# Mutating a nanobody against a PepSY domain-containing protein

Our target was a PepSY domain-containing protein from Oceanospirillaceae.

Target sequence: MKALLLSALLTISAFSGTVQAHGDHGAISESGAMNIATRVVQKMTLRDYGYTAGQLDTSWQSIGKDQVVLKESGENFYVVEVTKSGSDEKVYVKVLLDGSISDVSKVYPF

Starting nanobody, numbered sequentially along the chain: QVQLQESGGGLVQAGGSLRLSCAAAGRTVSDYDMGWFRQAPGKEREFVGTMFRVSGSTYYADSVKGRFIISRDNAKNTVYLQMNSLKPEDTAVYYCAAGSPGYLRIRDFDYWGQGTQVTVSS

Co-folded model of the target and the binder:
Amino acid sequence: MKALLLSALLTISAFSGTVQAHGDHGAISESGAMNIATRVVQKMTLRDYGYTAGQLDTSWQSIGKDQVVLKESGENFYVVEVTKSGSDEKVYVKVLLDGSISDVSKVYPF
Amino acid sequence: QVQLQESGGGLVQAGGSLRLSCAAAGRTVSDYDMGWFRQAPGKEREFVGTMFRVSGSTYYADSVKGRFIISRDNAKNTVYLQMNSLKPEDTAVYYCAAGSPGYLRIRDFDYWGQGTQVTVSS
């Protein structure tokens, strides 16, 4: 009886609630997603974080505002397009609403 | 700096509708993410919804999604909150906010209006 109450009540309701129960910061904004995407691309010049795009070369360290574009706004994520300085080369950053990075890829769509 | 002034609050019966206005002066509303927050008696101020400056897209708290609609009139430099299907739990002081927030929370918005009271009677 005790185990049935716990499993029945929590599993159904928790799927939507737990994704939204985010400490003290709420959902990331579009501007926040673009800023995080810029920052993660710059960090990827320093080491390999295990994203699909791998480690990026140092030409990705200098990213201006005009190089960062919101590519897609989904129900629970953003895709931010970051263009390399002096080039048409792009990477795509998928940002979840809690501000975490799902992946970074040179191929869009994901 | 931008100055914000809310208006349109009042008393309305449950199931009714009300439109709030947030008039801006000093800067253009399209330069900011524009947000609506509310504070019920004895509760903390909570996020209601926002319109993002970049895309013009809107994002709403779950409690108001499908009932509340944010719109913008750039010619009047005003943002609106259309509140439909109002419930007694929507009773609060409603605040307009502007900024470039990283996250949709109170401390990330830089400019605030003084608030307008909305009371929903049962």

Every structure and outcome you will see was computed, and none was measured.

## Phe52Pro and Val54Ala

We began in the nanobody's CDR2, where Phe52 rested against the target's Ser29 and Glu30, and Val54 grazed Glu30. With Phe52Pro and Val54Ala, the candidate ranked far worse than the starting design and had no reliable predicted pose. Losing the aromatic ring or constraining the backbone could explain that, although we could not separate the two mutations.

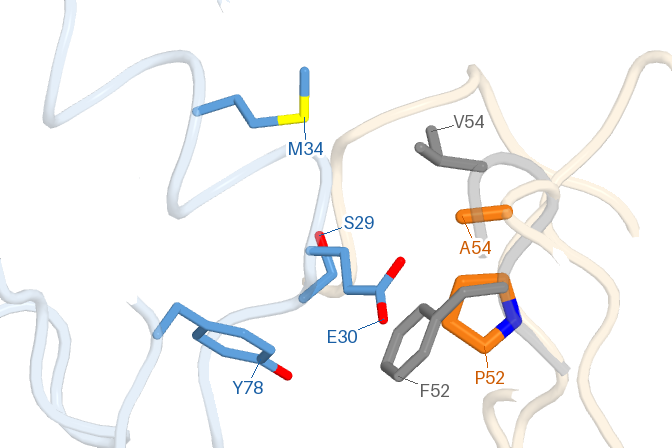
Phe52Pro and Val54Ala near target Ser29 and Glu30, with old side chains gray, new ones orange and target residues blue. Throughout, dashed lines are the polar contacts of just the one model drawn; a bond that most other predictions lack is treated as absent in the text.

## Ser57Arg and Arg107Glu

Next came Ser57Arg in CDR2 and Arg107Glu in CDR3. Ser57 had brushed the target's Glu30, while Arg107 had no steady partner. This pair ranked better and became the current lead. The pose shifted: Arg57 reached target Ser73, Glu107 skimmed target Lys2, and the nanobody's Val54 met target Leu70. Arginine's reach may have helped, but either mutation could have contributed.

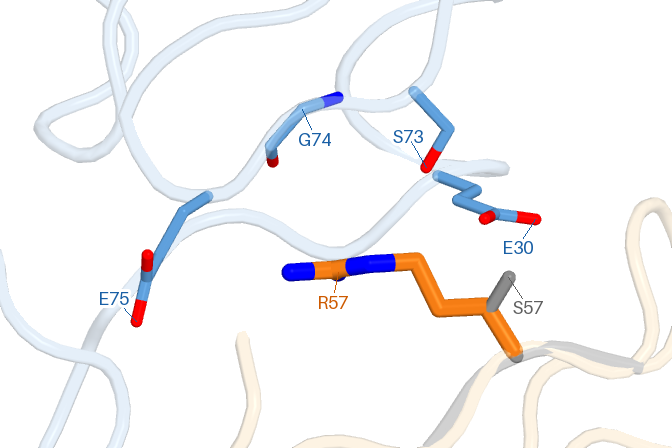
Ser57Arg beside target Glu30, Ser73 and Glu75.

## Leu104Pro

In CDR3, Leu104 made a backbone-to-backbone hydrogen bond with the target's Ala27 and leaned on Ser29. Leu104Pro ranked far worse, with no dependable pose. Proline has no backbone NH to donate and lacks leucine's shape, and either loss might have mattered.

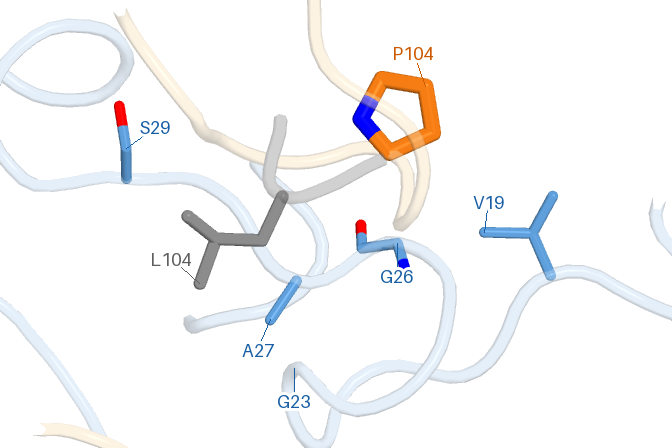
Leu104Pro near target Ala27 and Ser29.

## Tyr103Ser

Its neighbor Tyr103 lay against the target's Ala27 and Ile28 and hydrogen-bonded to the backbone of Asp98. With Tyr103Ser, the candidate ranked far worse and could not be placed confidently. Serine kept a hydroxyl, but presumably could not replace the ring's reach and surface.

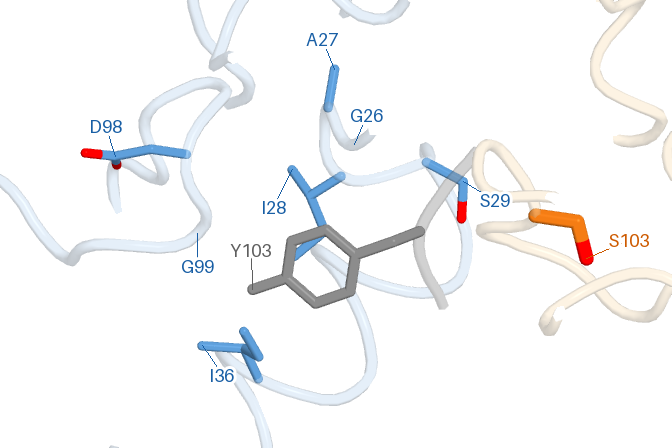
Tyr103Ser near target Ala27, Ile28 and Asp98.

## Ser55Gln

Back in CDR2, Ser55 hydrogen-bonded to the target's Glu30 through both backbone and side chain. Ser55Gln ranked far worse, and no convincing pose emerged. Glutamine can form hydrogen bonds too, but was probably too long for this close arrangement.

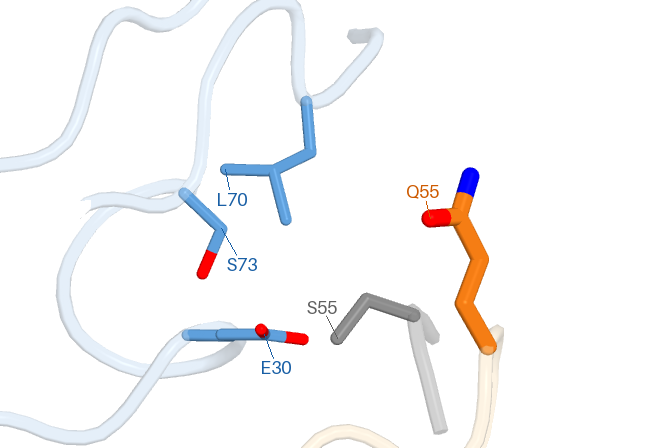
Ser55Gln near target Glu30, Leu70 and Ser73.

## Arg53Lys and Tyr103Trp

Arg53Lys replaced a CDR2 residue hydrogen-bonded to the target's Ser31, and Tyr103Trp replaced the ring beside target Ala27, Ile28 and Asp98. Together they ranked better, giving us a new lead. In a shifted pose, Lys53 only grazed Ser31, while Trp103 spread across target His25 through Ile28, plus Asp98 and Gly99. The broader ring seemed the likelier cause, though it was never tested alone.

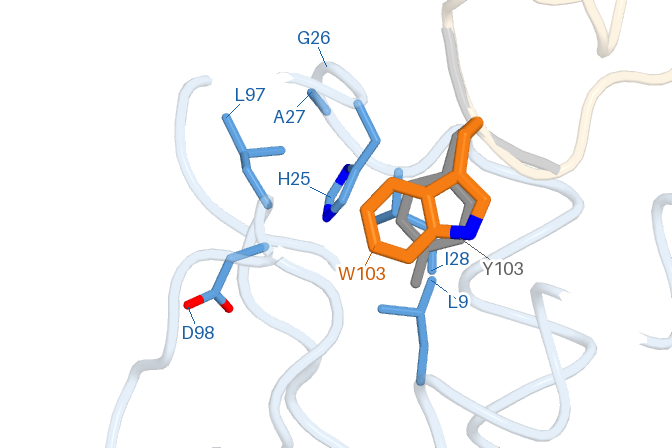
Tyr103Trp among target His25, Gly26, Ala27, Ile28 and Asp98.

## Phe52Gln

Now consider Phe52Gln, a polar replacement for the ring on the target's Ser29 and Glu30. It ranked far worse than the current lead. Gln52 still touched Glu30 and gained hydrogen bonds to its backbone and to target Tyr78, but no longer covered Ser29. Apparently those bonds could not make up for the phenyl ring's fit.

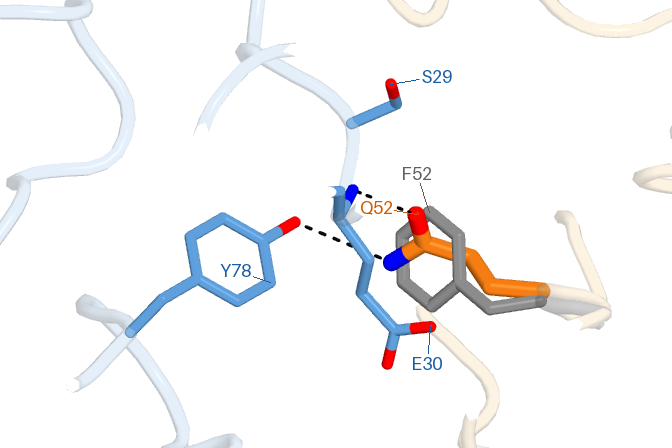
Phe52Gln beside target Ser29, Glu30 and Tyr78.

## Arg57Gly and Leu104Phe

Arg57 lay against the target's Ser73 and hydrogen-bonded to its backbone, while Leu104 held target Ala27 and Ser29. Combining Arg57Gly with Leu104Phe gave a candidate that ranked far worse and lacked a trustworthy pose. Removing arginine's contacts, crowding position 104, or both could have been responsible.

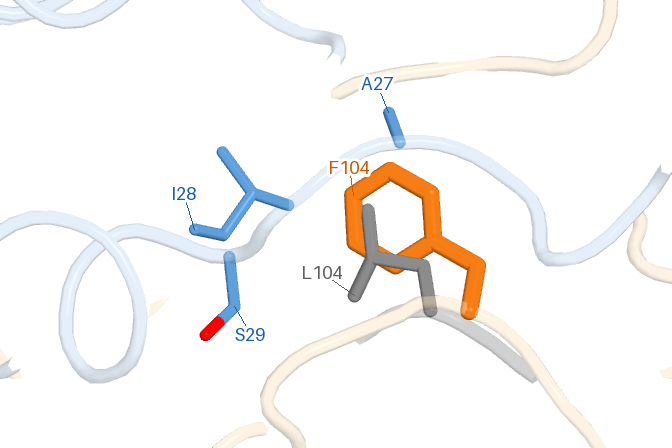
Leu104Phe near target Ala27, Ile28 and Ser29.

## Arg57Ser and Trp103Ile

Here Arg57Ser shortened the side chain on the target's Ser73, and Trp103Ile replaced the ring spanning its loops around Ala27 and Asp98. The result ranked far worse. The pose moved, Ser57 merely brushed target Glu30 and Ser73, and Ile103 kept only target Gly26. The nanobody's Arg105 also lost target His25. Both shorter side chains plausibly shared the blame.

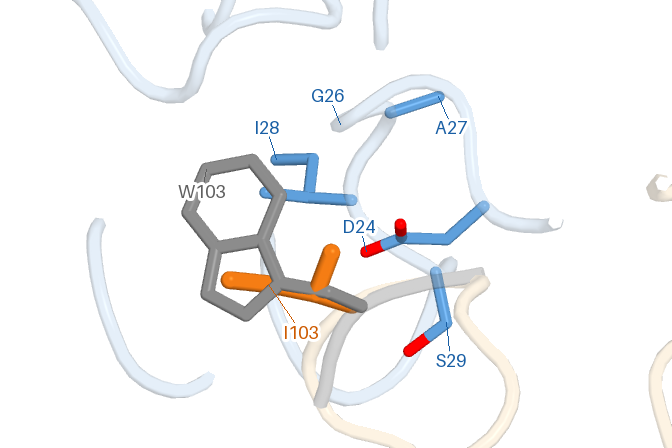
Trp103Ile near target Gly26, Ala27 and Ile28.

## Phe52Trp

What about a larger ring against the target's Ser29 and Glu30? Phe52Trp ranked far worse. Trp52 kept both contacts and added a hydrogen bond to Glu30, but the nanobody's Leu104 lost its packing against Ser29. The extra bulk may have disturbed a site better suited to phenylalanine.

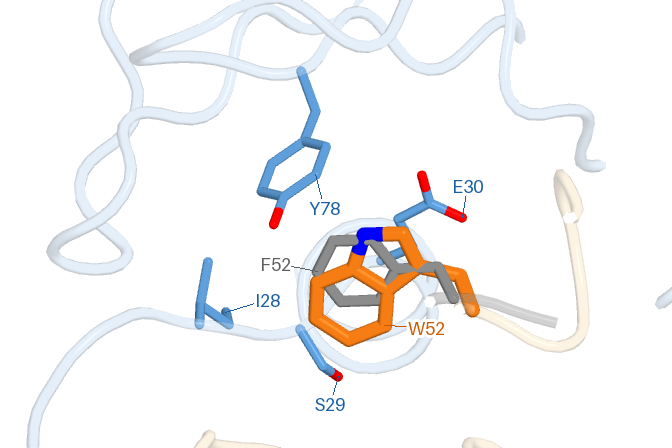
Trp52 in place of phenylalanine, beside target Ser29, Glu30 and Tyr78.

## Ser100Asn and Leu104Val

In CDR3, Ser100Asn changed a residue with no steady target contact, and Leu104Val shortened the one on target Ala27 and Ser29. This candidate ranked far worse. Yet Asn100 remained out of contact, and Val104 preserved both the backbone bond and the packing. The contacts did not explain the drop.

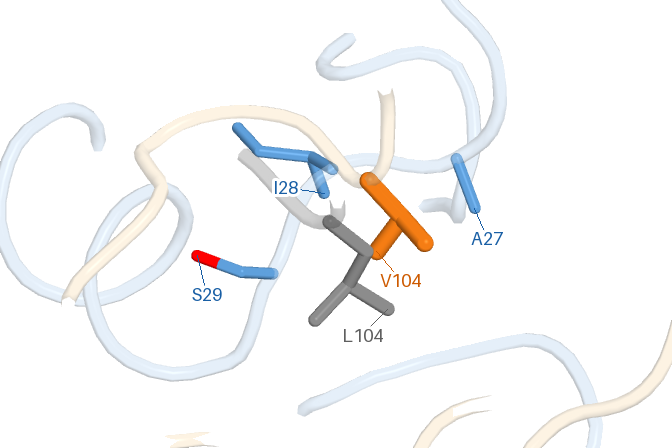
Leu104Val beside target Ala27, Ile28 and Ser29.

## Arg57Gly and Gly102Glu

We then saw Arg57Gly, removing the side chain on the target's Ser73, paired with Gly102Glu, at a CDR3 residue whose backbone hydrogen-bonded to target Ser29. The pair ranked worse. In a shifted pose, Glu102 retained those bonds, touched target Gly32 and formed a salt bridge with target Arg39, while Gly57 had no steady partner. Losing arginine may have outweighed the gains, or the loop may have needed glycine's flexibility.

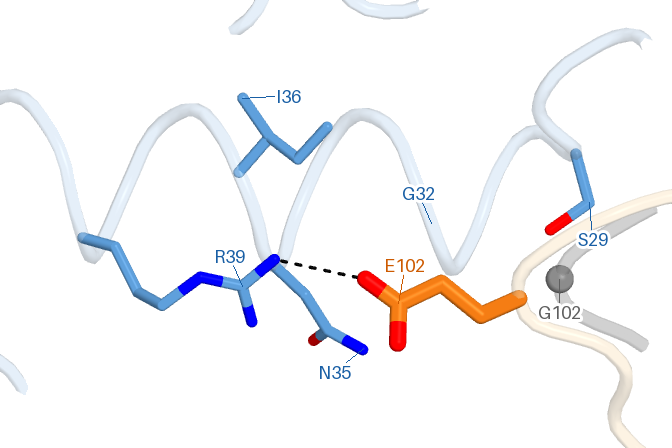
Gly102Glu near target Ser29, Gly32 and Arg39.

## Ser100Trp

Ser100Trp put a bulky ring where serine had made no lasting contact with the target. It ranked worse than the current lead. Trp100 found no partner either, so any effect was probably indirect, perhaps through the shape of CDR3.

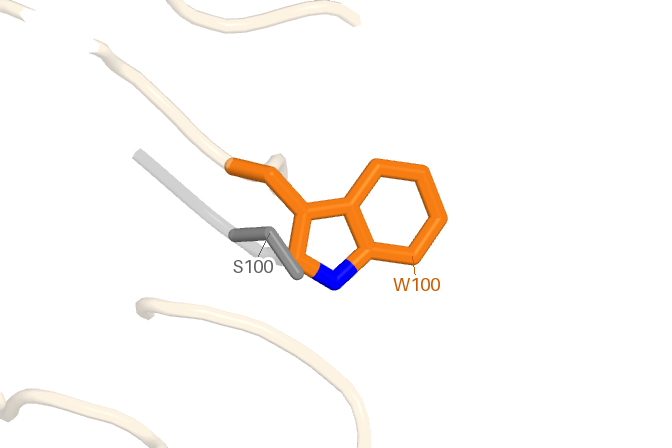
Ser100Trp, with no target residue close enough to be drawn.

## Val54Ile

Val54 sat against the target's Leu70, and Val54Ile lengthened it by one carbon. This candidate ranked better and took over as lead. Ile54 kept Leu70 and also rested on target Glu30, suggesting that the extra carbon filled space between them.

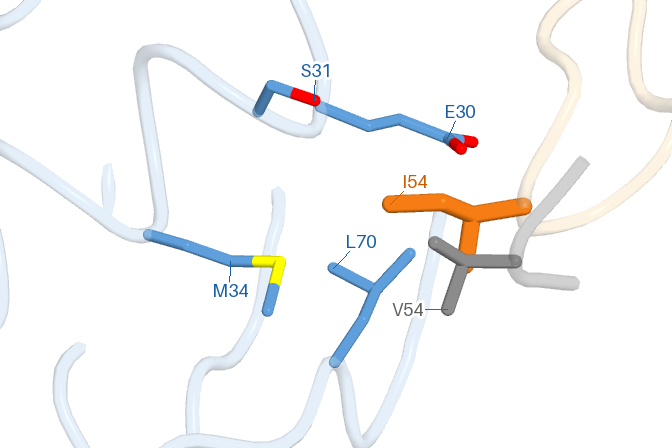
Val54Ile beside target Glu30 and Leu70.

## Tyr59Phe

In CDR2, Tyr59 lay on the target's Ala27 and Leu97. Tyr59Phe ranked about the same, so the lead kept tyrosine. Phe59 made the same contacts, which suggested that the hydroxyl added little against these nonpolar residues.

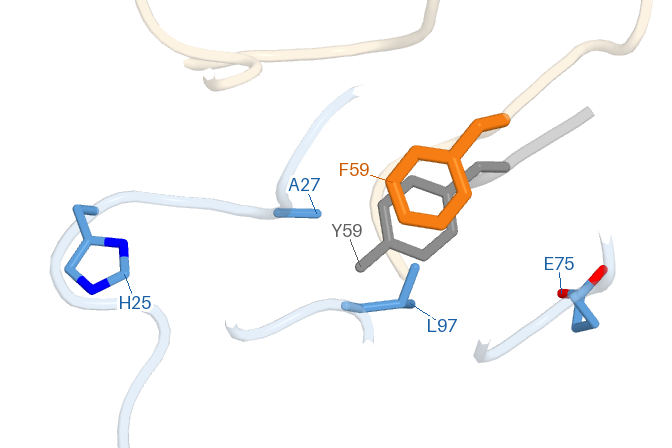
Tyr59Phe beside target Ala27 and Leu97.

## Leu104Gly

Leu104Gly removed the side chain now touching both Ala27 and Ser29 of the target, at the position bonded to Ala27's backbone. The candidate ranked far worse, with no reliable pose. Glycine could still offer that bond, so leucine's packing or its restraint on the loop probably mattered too.

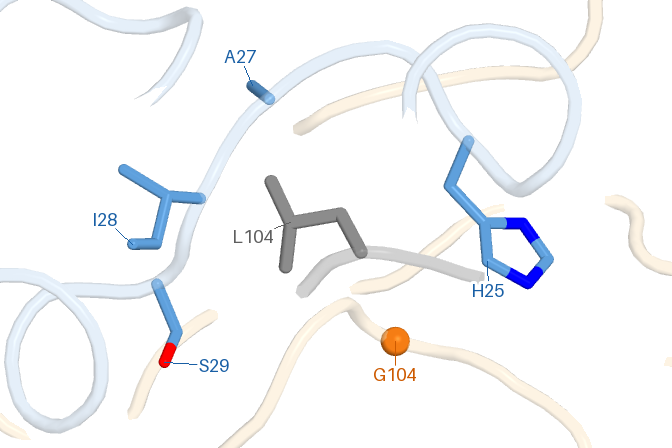
Leu104Gly near target Ala27, Ile28 and Ser29.

## The resulting design

The best design carried Arg53Lys, Val54Ile, Ser57Arg, Tyr103Trp and Arg107Glu, and ranked far better than the start. Its confidently predicted interface also included a salt bridge from framework Lys65 to target Glu75.

Final sequence: QVQLQESGGGLVQAGGSLRLSCAAAGRTVSDYDMGWFRQAPGKEREFVGTMFKISGRTYYADSVKGRFIISRDNAKNTVYLQMNSLKPEDTAVYYCAAGSPGWLRIEDFDYWGQGTQVTVSS

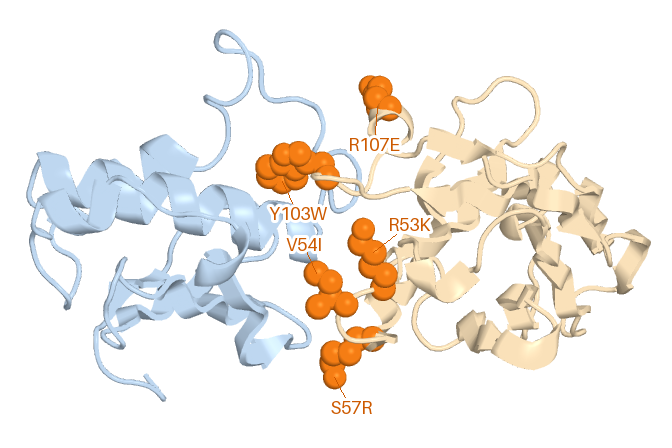
The final complex, with the target pale blue, the nanobody pale orange and mutated side chains as orange spheres.

## What this target wants from a binder

The predictions favored a grip centered on the target's Ala27 to Glu30 loop. In CDR3, that meant backbone hydrogen bonds from Pro101 and Gly102 to target Ser29, and from Leu104 to target Ala27. It also meant leucine's particular shape at 104 and a large aromatic at 103, with tryptophan in the best design.

In CDR2, they favored Phe52 and a small, hydrogen-bonding Ser55 against target Glu30, a hydrophobic Ile54 against target Leu70, and either tyrosine or phenylalanine at 59. Arg57 reaching target Ser73 also appeared useful, though it was never changed alone.

They argued against shrinking 103, lengthening 55, adding bulk at 100, or replacing Phe52 or Leu104. New hydrogen bonds or a salt bridge were not enough to lift a candidate that gave up existing packing.